The target is the acyl carrier protein AcpXL: MSTTFDKVAKIIADTSEIDIDTITPESHTIDDLGIDSLDFLDIVFAIDKEFGIKVPLEKWTQEVNDGKASTDDYFVMKNLCAKIDALVAAKTA

The starting nanobody, numbered sequentially along the chain, is: QLQLVESGGGLVQAGGSMRLSCAASRNIEAYVMGWHRQAPGKQRELVAKIIRDFIVYADSVKGRFTISRDNTKNTVYLQMNSLKVEDTAVYYCAAGRGLFRFDYWGQGTQVTVSS

A model of the two together, with the target as the first chain:
Amino acid sequence: MSTTFDKVAKIIADTSEIDIDTITPESHTIDDLGIDSLDFLDIVFAIDKEFGIKVPLEKWTQEVNDGKASTDDYFVMKNLCAKIDALVAAKTA
Amino acid sequence: QLQLVESGGGLVQAGGSMRLSCAASRNIEAYVMGWHRQAPGKQRELVAKIIRDFIVYADSVKGRFTISRDNTKNTVYLQMNSLKVEDTAVYYCAAGRGLFRFDYWGQGTQVTVSS
């Protein structure tokens, strides 16, 4: 948690000029932090590069649009970090 | 204030094609642009949305519809192929700053697909 969280929080802070001290495990990256859609796409790209993964943003977005998931499931920091860890684990398996 | 005007709707036979256009009153590069539709008696539903190169489609239209944008003309398009009677609806252009919220809406254009 702390390593993945720390890396993702730094990416968000660097990309969006958000004070890193305001980012918590409960922060909603879309709703709470005021990140616009362009910055969010850049953040996802930086996550891909940092962790050597491909975040399936289209799939996550479609699931939310279809009512099969909530934005919380993917875009609250603690849940986002858990998803990143799972993607990293799946890539190295 | 962002204003959106749809055009290109009309009557088309099942299996046919149609292209919708959405003209925006100002630059749309920073907006998530989307097409929604509402069939009689149904809830309005997302058809497609686009921001930069990121595009999402509803399952019901994947492989048949294509959303695109021309930022130099402040215009978004929806190319609709292999149309079905179920695609009959009023189609709305929409825009927003966030990935899941649309703040600006056009008046809509009717698409009617006849069997």

None of these binders has been made or assayed, so every structure and every effect on binding is a computed prediction.

The first design is R52D+F100M. The binder's Arg52, in CDR2, lies against target Leu38 and Leu41 and forms a salt bridge with Asp42, while its Phe100, in CDR3, nestles among target Ile30, Thr61, Val64, Thr71 and Phe75. Predicted affinity decreases sharply, and no reliable complex emerges. An aspartate would probably repel Asp42, and methionine may fill the ring's space poorly. The starting design remains the running best.

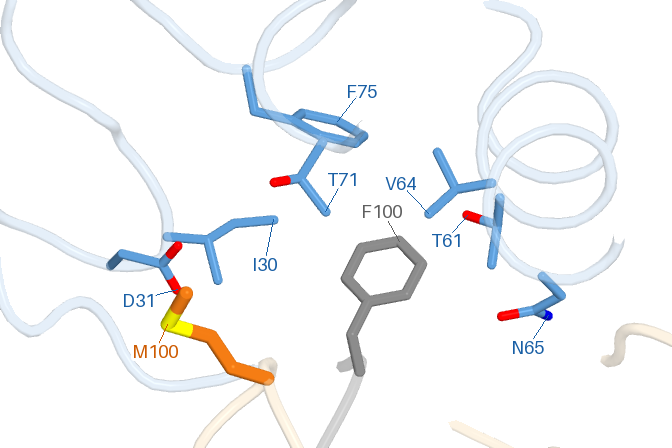
F100M, laid onto the earlier pose near target Ile30, Val64 and Phe75, with the old side chain gray, the new one orange and target residues blue. Only one of the repeated predictions is pictured each time, with dashes for its possible hydrogen bonds; the description keeps to bonds found in a majority of the models.

In A30V+I51V, Ala30 of CDR1 starts out grazing target Leu38, and Ile51 of CDR2 touches both Leu38 and Leu41. This design outperforms the start in silico and becomes the running best. Val30 now rests properly against Leu38, and Val51 keeps Leu41. In CDR3, Arg97 gains a salt bridge to target Asp36, and Leu99 meets target Phe40. Redistributing hydrophobic bulk may seat the loops better, though neither edit can be credited alone.

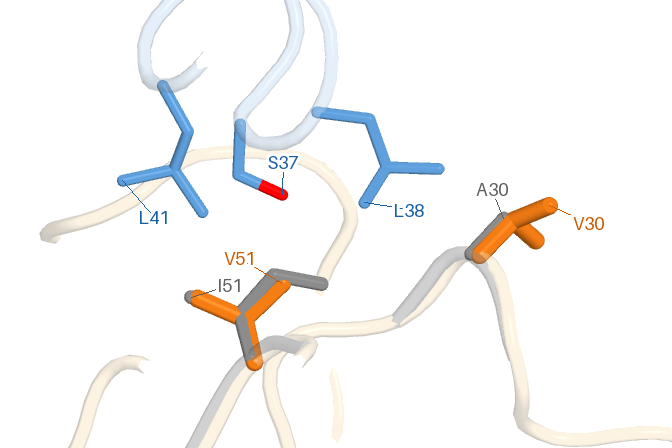
A30V+I51V beside target Ser37, Leu38 and Leu41.

F54P+V56K alters CDR2, where Phe54 covers target Leu41, Leu57, Glu58 and Thr61, and Val56 touches target Thr61 and Gln62. The pair is predicted to impair binding severely. The nanobody finds no dependable pose, plausibly because proline removes a broad aromatic surface and restricts the backbone, while lysine puts a long, charged chain in place of a compact one.

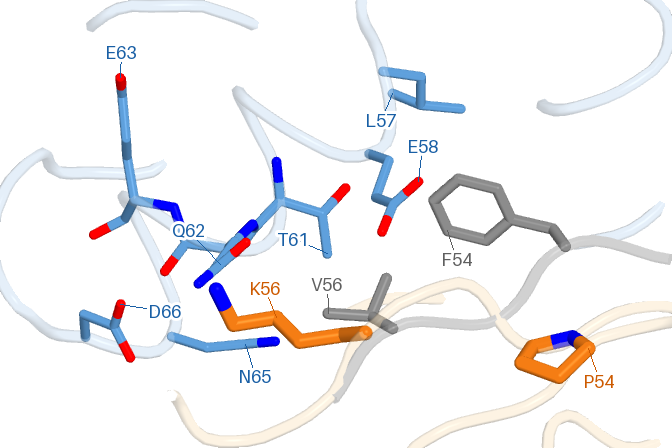
F54P+V56K, superimposed on the earlier pose, with target Leu57, Glu58, Thr61 and Gln62.

Next comes V32Y+R52H. Val32, in CDR1, only brushes target Ser37, whereas Arg52 pairs with target Asp42. The design underperforms the running best by a wide margin in silico, and its placement is uncertain. Histidine is shorter than arginine and mostly neutral, so it probably cannot keep the salt bridge, and tyrosine may crowd Ser37.

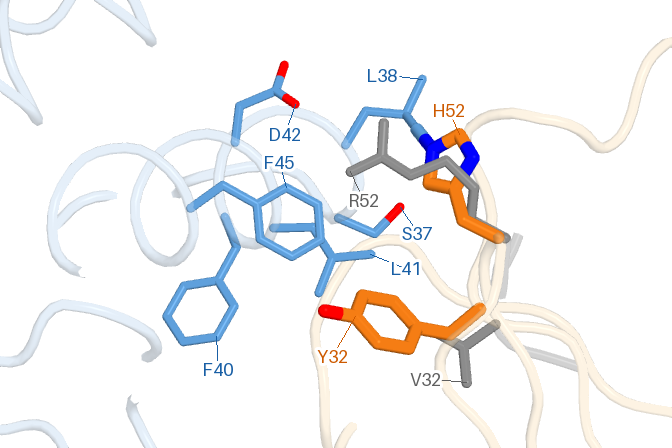
V32Y+R52H near target Ser37, Leu38, Leu41 and Asp42.

F54Y+Y57F adds a hydroxyl to the CDR2 ring that contacts target Leu41 and Leu57, and removes one from binder Tyr57, which skims target Gln62. Predicted affinity decreases steeply, with no convincing binding mode. Burying a hydroxyl against the leucines could be costly, but there are no trustworthy contacts to explain so large an effect.

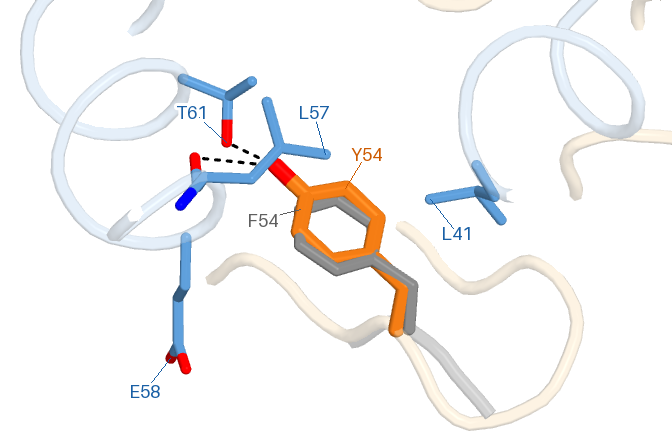
F54Y among target Leu41, Leu57, Glu58 and Thr61.

V30D+R52N replaces two binder residues that lean on target Leu38, the arginine also reaching Leu41 and Asp42. The edits are predicted to impair binding. Asp30 still contacts Leu38, but Asn52 hardly reaches it and loses both Leu41 and the salt bridge. Asparagine seems to lack the length and charge this site suits, and a carboxylate beside leucine may add to the cost.

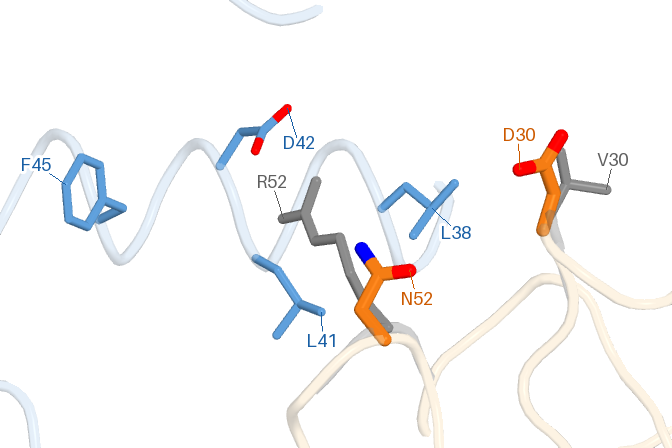
V30D+R52N facing target Leu38, Leu41 and Asp42.

With V56L+F100D, the edits fall on the valine next to target Thr61 and Gln62 and on the CDR3 ring surrounded by target Ile30, Val64 and Phe75. In silico, the design underperforms badly and yields no credible complex. Putting a charge into that largely nonpolar patch is the likelier problem, although the longer leucine may contribute.

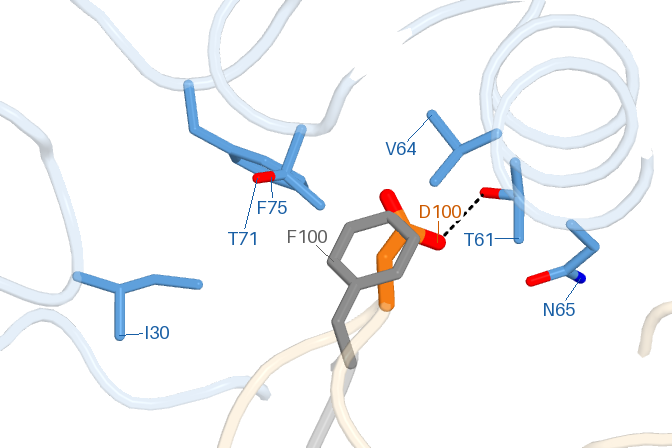
F100D with target Ile30, Val64, Thr71 and Phe75.

V56G+F100Y edits the same binder residues, both of which touch target Thr61. There is a large decrease in predicted affinity, and the pose is again unresolved. Glycine gives up the valine's contact surface and may loosen the backbone. Tyrosine keeps the ring, but its hydroxyl needs room and a polar partner that the patch may not offer.

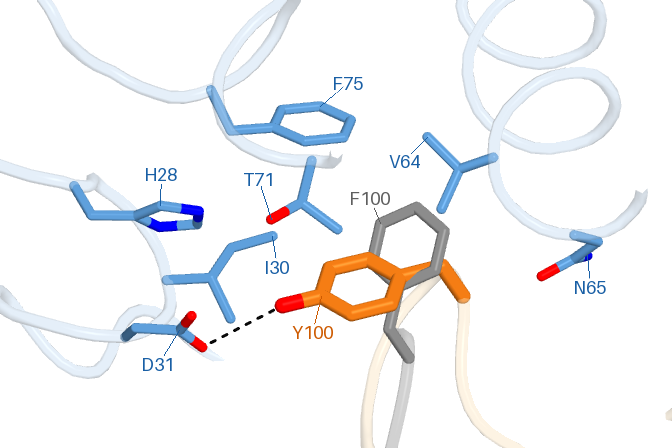
F100Y near target His28, Ile30, Asp31, Val64 and Phe75.

R97K+F100S lies wholly in CDR3. Arg97 bridges to target Asp36 and makes backbone hydrogen bonds with target Ser37, and Phe100 occupies the hydrophobic patch. These edits are predicted to impair binding greatly, leaving no well-defined complex. Lysine preserves the charge, so suspicion falls mainly on serine, which is small and polar, but the two effects cannot be separated.

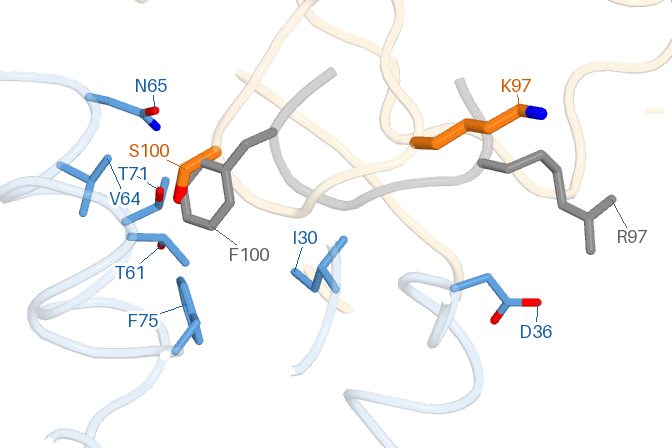
R97K+F100S with target Ile30, Asp36, Val64 and Phe75.

K49I+R52W removes two positive charges from CDR2: Lys49, which hydrogen-bonds to target Asn65, and Arg52, the partner of target Asp42. The result strongly underperforms the running best in silico. Ile49 only grazes target Thr61 and Asn65, Trp52 retains just Leu38, and framework Lys62 loses its hydrogen bond to target Gln62. Hydrophobic bulk apparently does not substitute for these polar interactions.

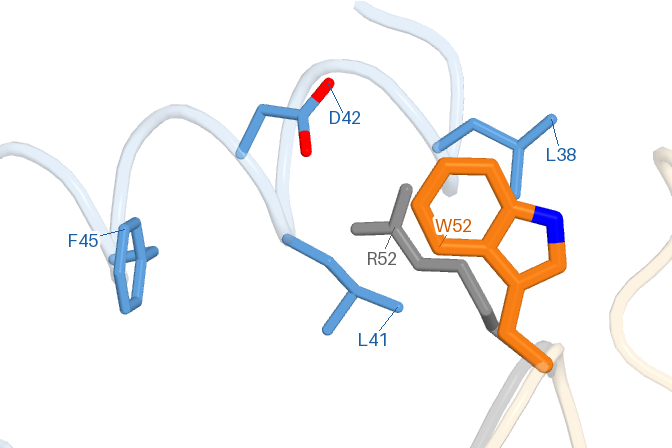
R52W beside target Leu38, Leu41, Asp42 and Phe45.

V51I+F54D returns binder position 51, which touches target Leu41, to isoleucine and replaces the ring spanning target Leu41, Leu57, Glu58 and Thr61. Predicted affinity decreases drastically, and the binder cannot be placed with confidence. Since the starting design accommodates Ile51, Asp54 is the more probable cause, bringing a negative charge close to the leucines and Glu58.

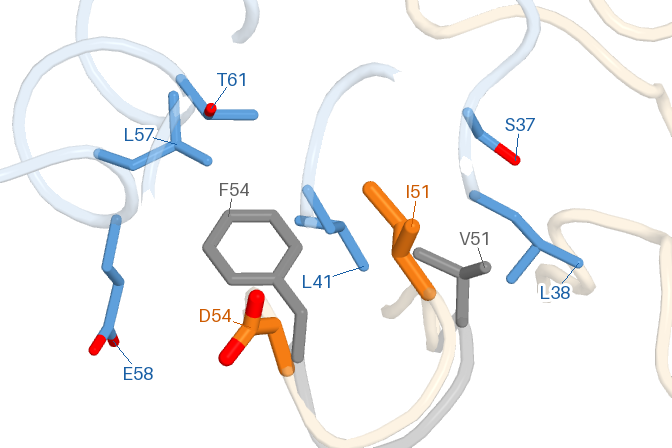
V51I+F54D, laid onto the earlier pose, with target Leu38, Leu41, Leu57 and Glu58.

In R52N+L99V, the outgoing residues are the arginine paired with target Asp42 and the CDR3 leucine resting on target Phe40. The combination is predicted to impair binding heavily and gives no reliable pose. It fares worse than the earlier design containing Asn52, perhaps because shortening Leu99 weakens CDR3's hold just as CDR2 loses its salt bridge.

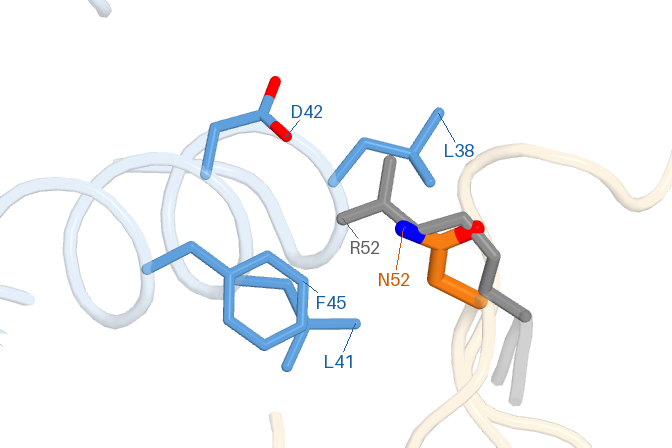
R52N opposite target Leu38, Leu41 and Asp42.

L99F+F100T shifts the aromatic ring one place along CDR3, where Leu99 touches target Phe40 and Phe100 fills the patch around target Val64 and Phe75. The design underperforms in silico. Phe99 spreads across target Ile30, Phe40, Leu41 and Leu57, but Thr100 keeps only Ile30 and Thr71. Binder Tyr57 gains a backbone hydrogen bond to target Gln62, while binder Lys49 and Lys62 lose their hydrogen bonds. The new ring may partly compensate for the old one.

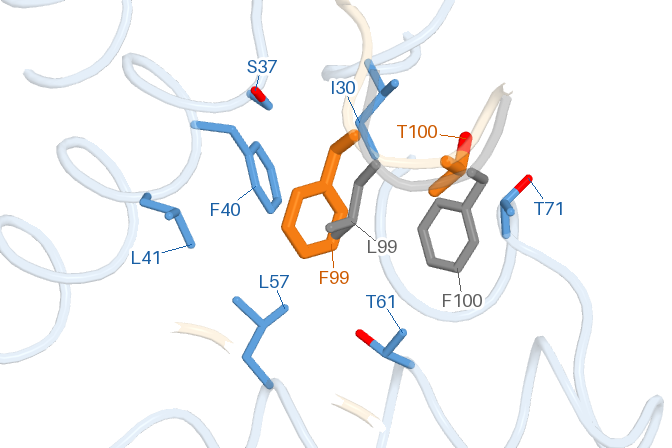
L99F+F100T among target Ile30, Phe40, Leu41, Leu57 and Thr71.

F54I+L99F changes the CDR2 ring that stretches from target Leu41 to Thr61, along with the leucine on target Phe40. Predicted affinity decreases markedly. Ile54 holds Leu41, Leu57 and Glu58 but not Thr61, which Phe99 now touches along with target Ser37, Phe40 and Leu57. Binder Tyr57 again gains its backbone bond, but binder Lys49, Asp59 and Lys62 lose their hydrogen bonds to target Asn65 and Gln62. Both Phe99 designs disturb this polar edge, suggesting that the ring shifts how the nanobody sits.

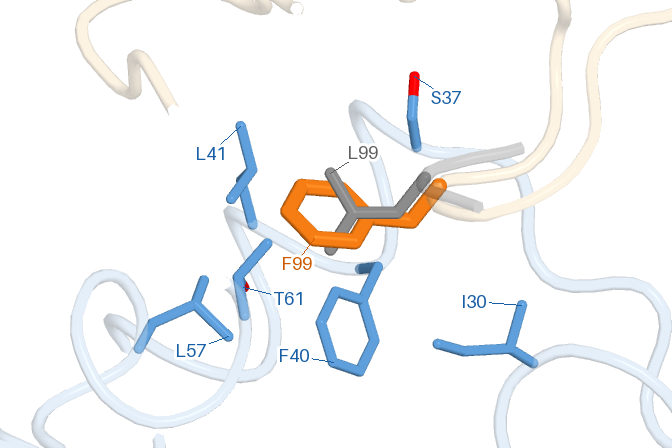
L99F with target Ser37, Phe40, Leu57 and Thr61.

V32T+R101S pairs an edit at the CDR1 valine that brushes target Ser37 with one at a CDR3 arginine that has no lasting target contact. Predicted affinity increases, and both edits join A30V+I51V in the running best. Thr32, similar in shape to valine but carrying a hydroxyl, hydrogen-bonds to Ser37. That bond is a plausible explanation, though Ser101, which also makes no steady contact, could act through loop shape or overall charge.

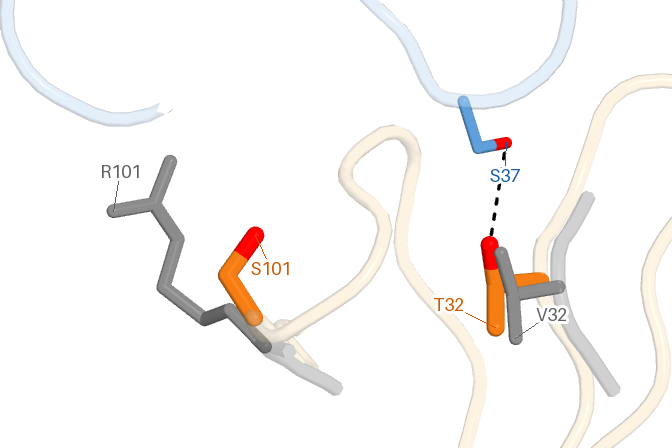
V32T+R101S shown with target Ser37.

On this background, R52S+Y57M replaces the arginine lying across target Leu38, Leu41 and Asp42 and the tyrosine skimming target Gln62. It is predicted to impair binding. Ser52 scarcely reaches the leucines and has no salt bridge, while Met57 remains peripheral. Binder Gly98 and Leu99 gain backbone hydrogen bonds to target Ser37, and binder Val56 loses contact with target Glu58. The new bonds apparently do not make up for the missing arginine.

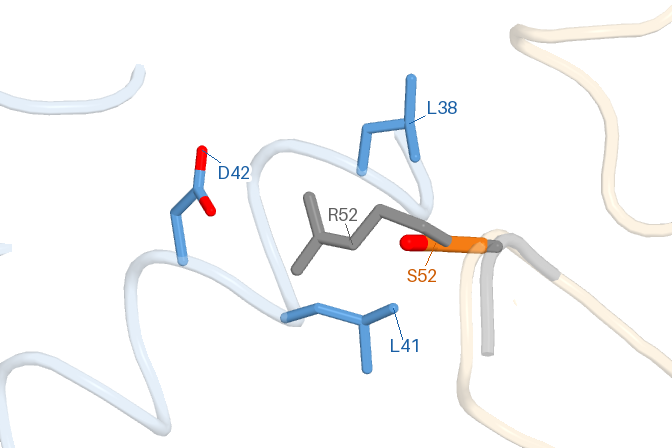
R52S next to target Leu38, Leu41 and Asp42.

T32Q+G98N centers on target Ser37, to which binder Thr32 hydrogen-bonds and which Gly98 of CDR3 lightly touches. In silico, it underperforms the running best substantially. Gln32 loses the bond, although Asn98 and Leu99 make backbone bonds to Ser37 and reach target Ile30 and Leu57, respectively. Farther away, binder Lys49 releases target Asn65, Val56 leaves target Gln62, and Asp59 loses a salt bridge to target Lys68. The larger side chains may push the interface out of register.

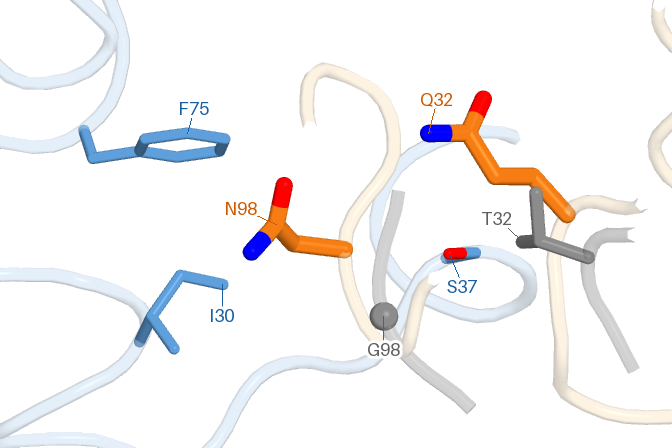
T32Q+G98N near target Ile30, Ser37 and Phe75.

E29Q+T32D moves a negative charge within CDR1, from Glu29, which grazes target Leu38, to the position hydrogen-bonded to target Ser37. The edits are predicted to improve binding and are carried forward. Asp32 keeps the bond, and Gln29 has no persistent contact. Binder Leu99 gains target Ile30 and Phe75, and Phe100 adds target Asn65. In exchange, Lys49 loses its bond to Asn65, Val51 leaves target Leu41, and Phe54 leaves target Thr61. A short carboxylate may accept the serine's hydrogen bond well and let CDR3 settle closer, but neither edit is tested alone.

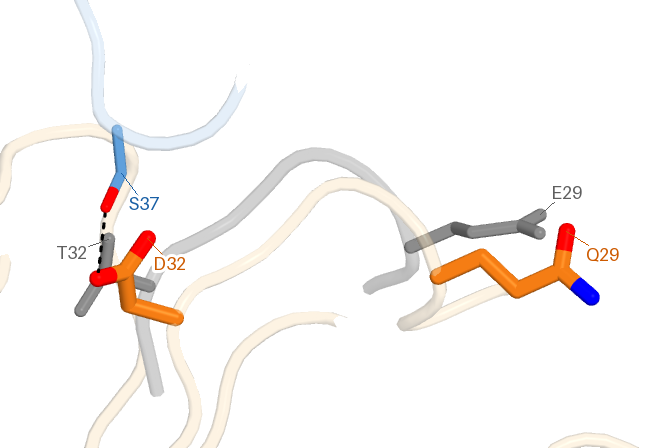
E29Q+T32D shown with target Ser37.

The best design overall is therefore E29Q+A30V+V32D+I51V+R101S, which far outperforms the start in silico and has a confidently predicted interface: QLQLVESGGGLVQAGGSMRLSCAASRNIQVYDMGWHRQAPGKQRELVAKIVRDFIVYADSVKGRFTISRDNTKNTVYLQMNSLKVEDTAVYYCAAGRGLFSFDYWGQGTQVTVSS

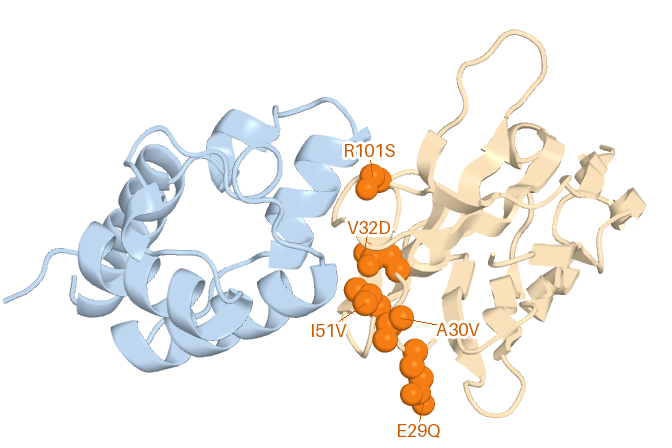
The whole final complex, with the target pale blue, the binder pale orange and the side chains that differ from the start as orange spheres.

Against AcpXL, the predictions favor a binder anchored by Arg52, Phe54 and Phe100. Position 52 calls for a long, positive side chain that can lie along target Leu38 and Leu41 and still reach Asp42. Phenylalanine suits position 54, against target Leu41, Leu57 and Glu58, and position 100, in the patch around target Ile30, Val64 and Phe75. Every design replacing one of these anchors underperforms in silico, although each also carries a second edit.

Around the anchors, the predictions favor modest side chains: valines at binder positions 30 and 51 against target Leu38, valine at 56 along the target helix bearing Thr61 and Gln62, and leucine at 99. Position 32 does best with a short hydrogen-bonding residue, aspartate or threonine, facing target Ser37. Binder Arg97 and Lys62 supply polar links to target Asp36 and Gln62, whereas the bond from binder Lys49 appears dispensable. The changes to avoid are those that remove the positive charge at 52, shrink the rings at 54 and 100 or make them more polar, or add bulk at 32, 98 or 99, where new local contacts can come with losses elsewhere in the modelled interface.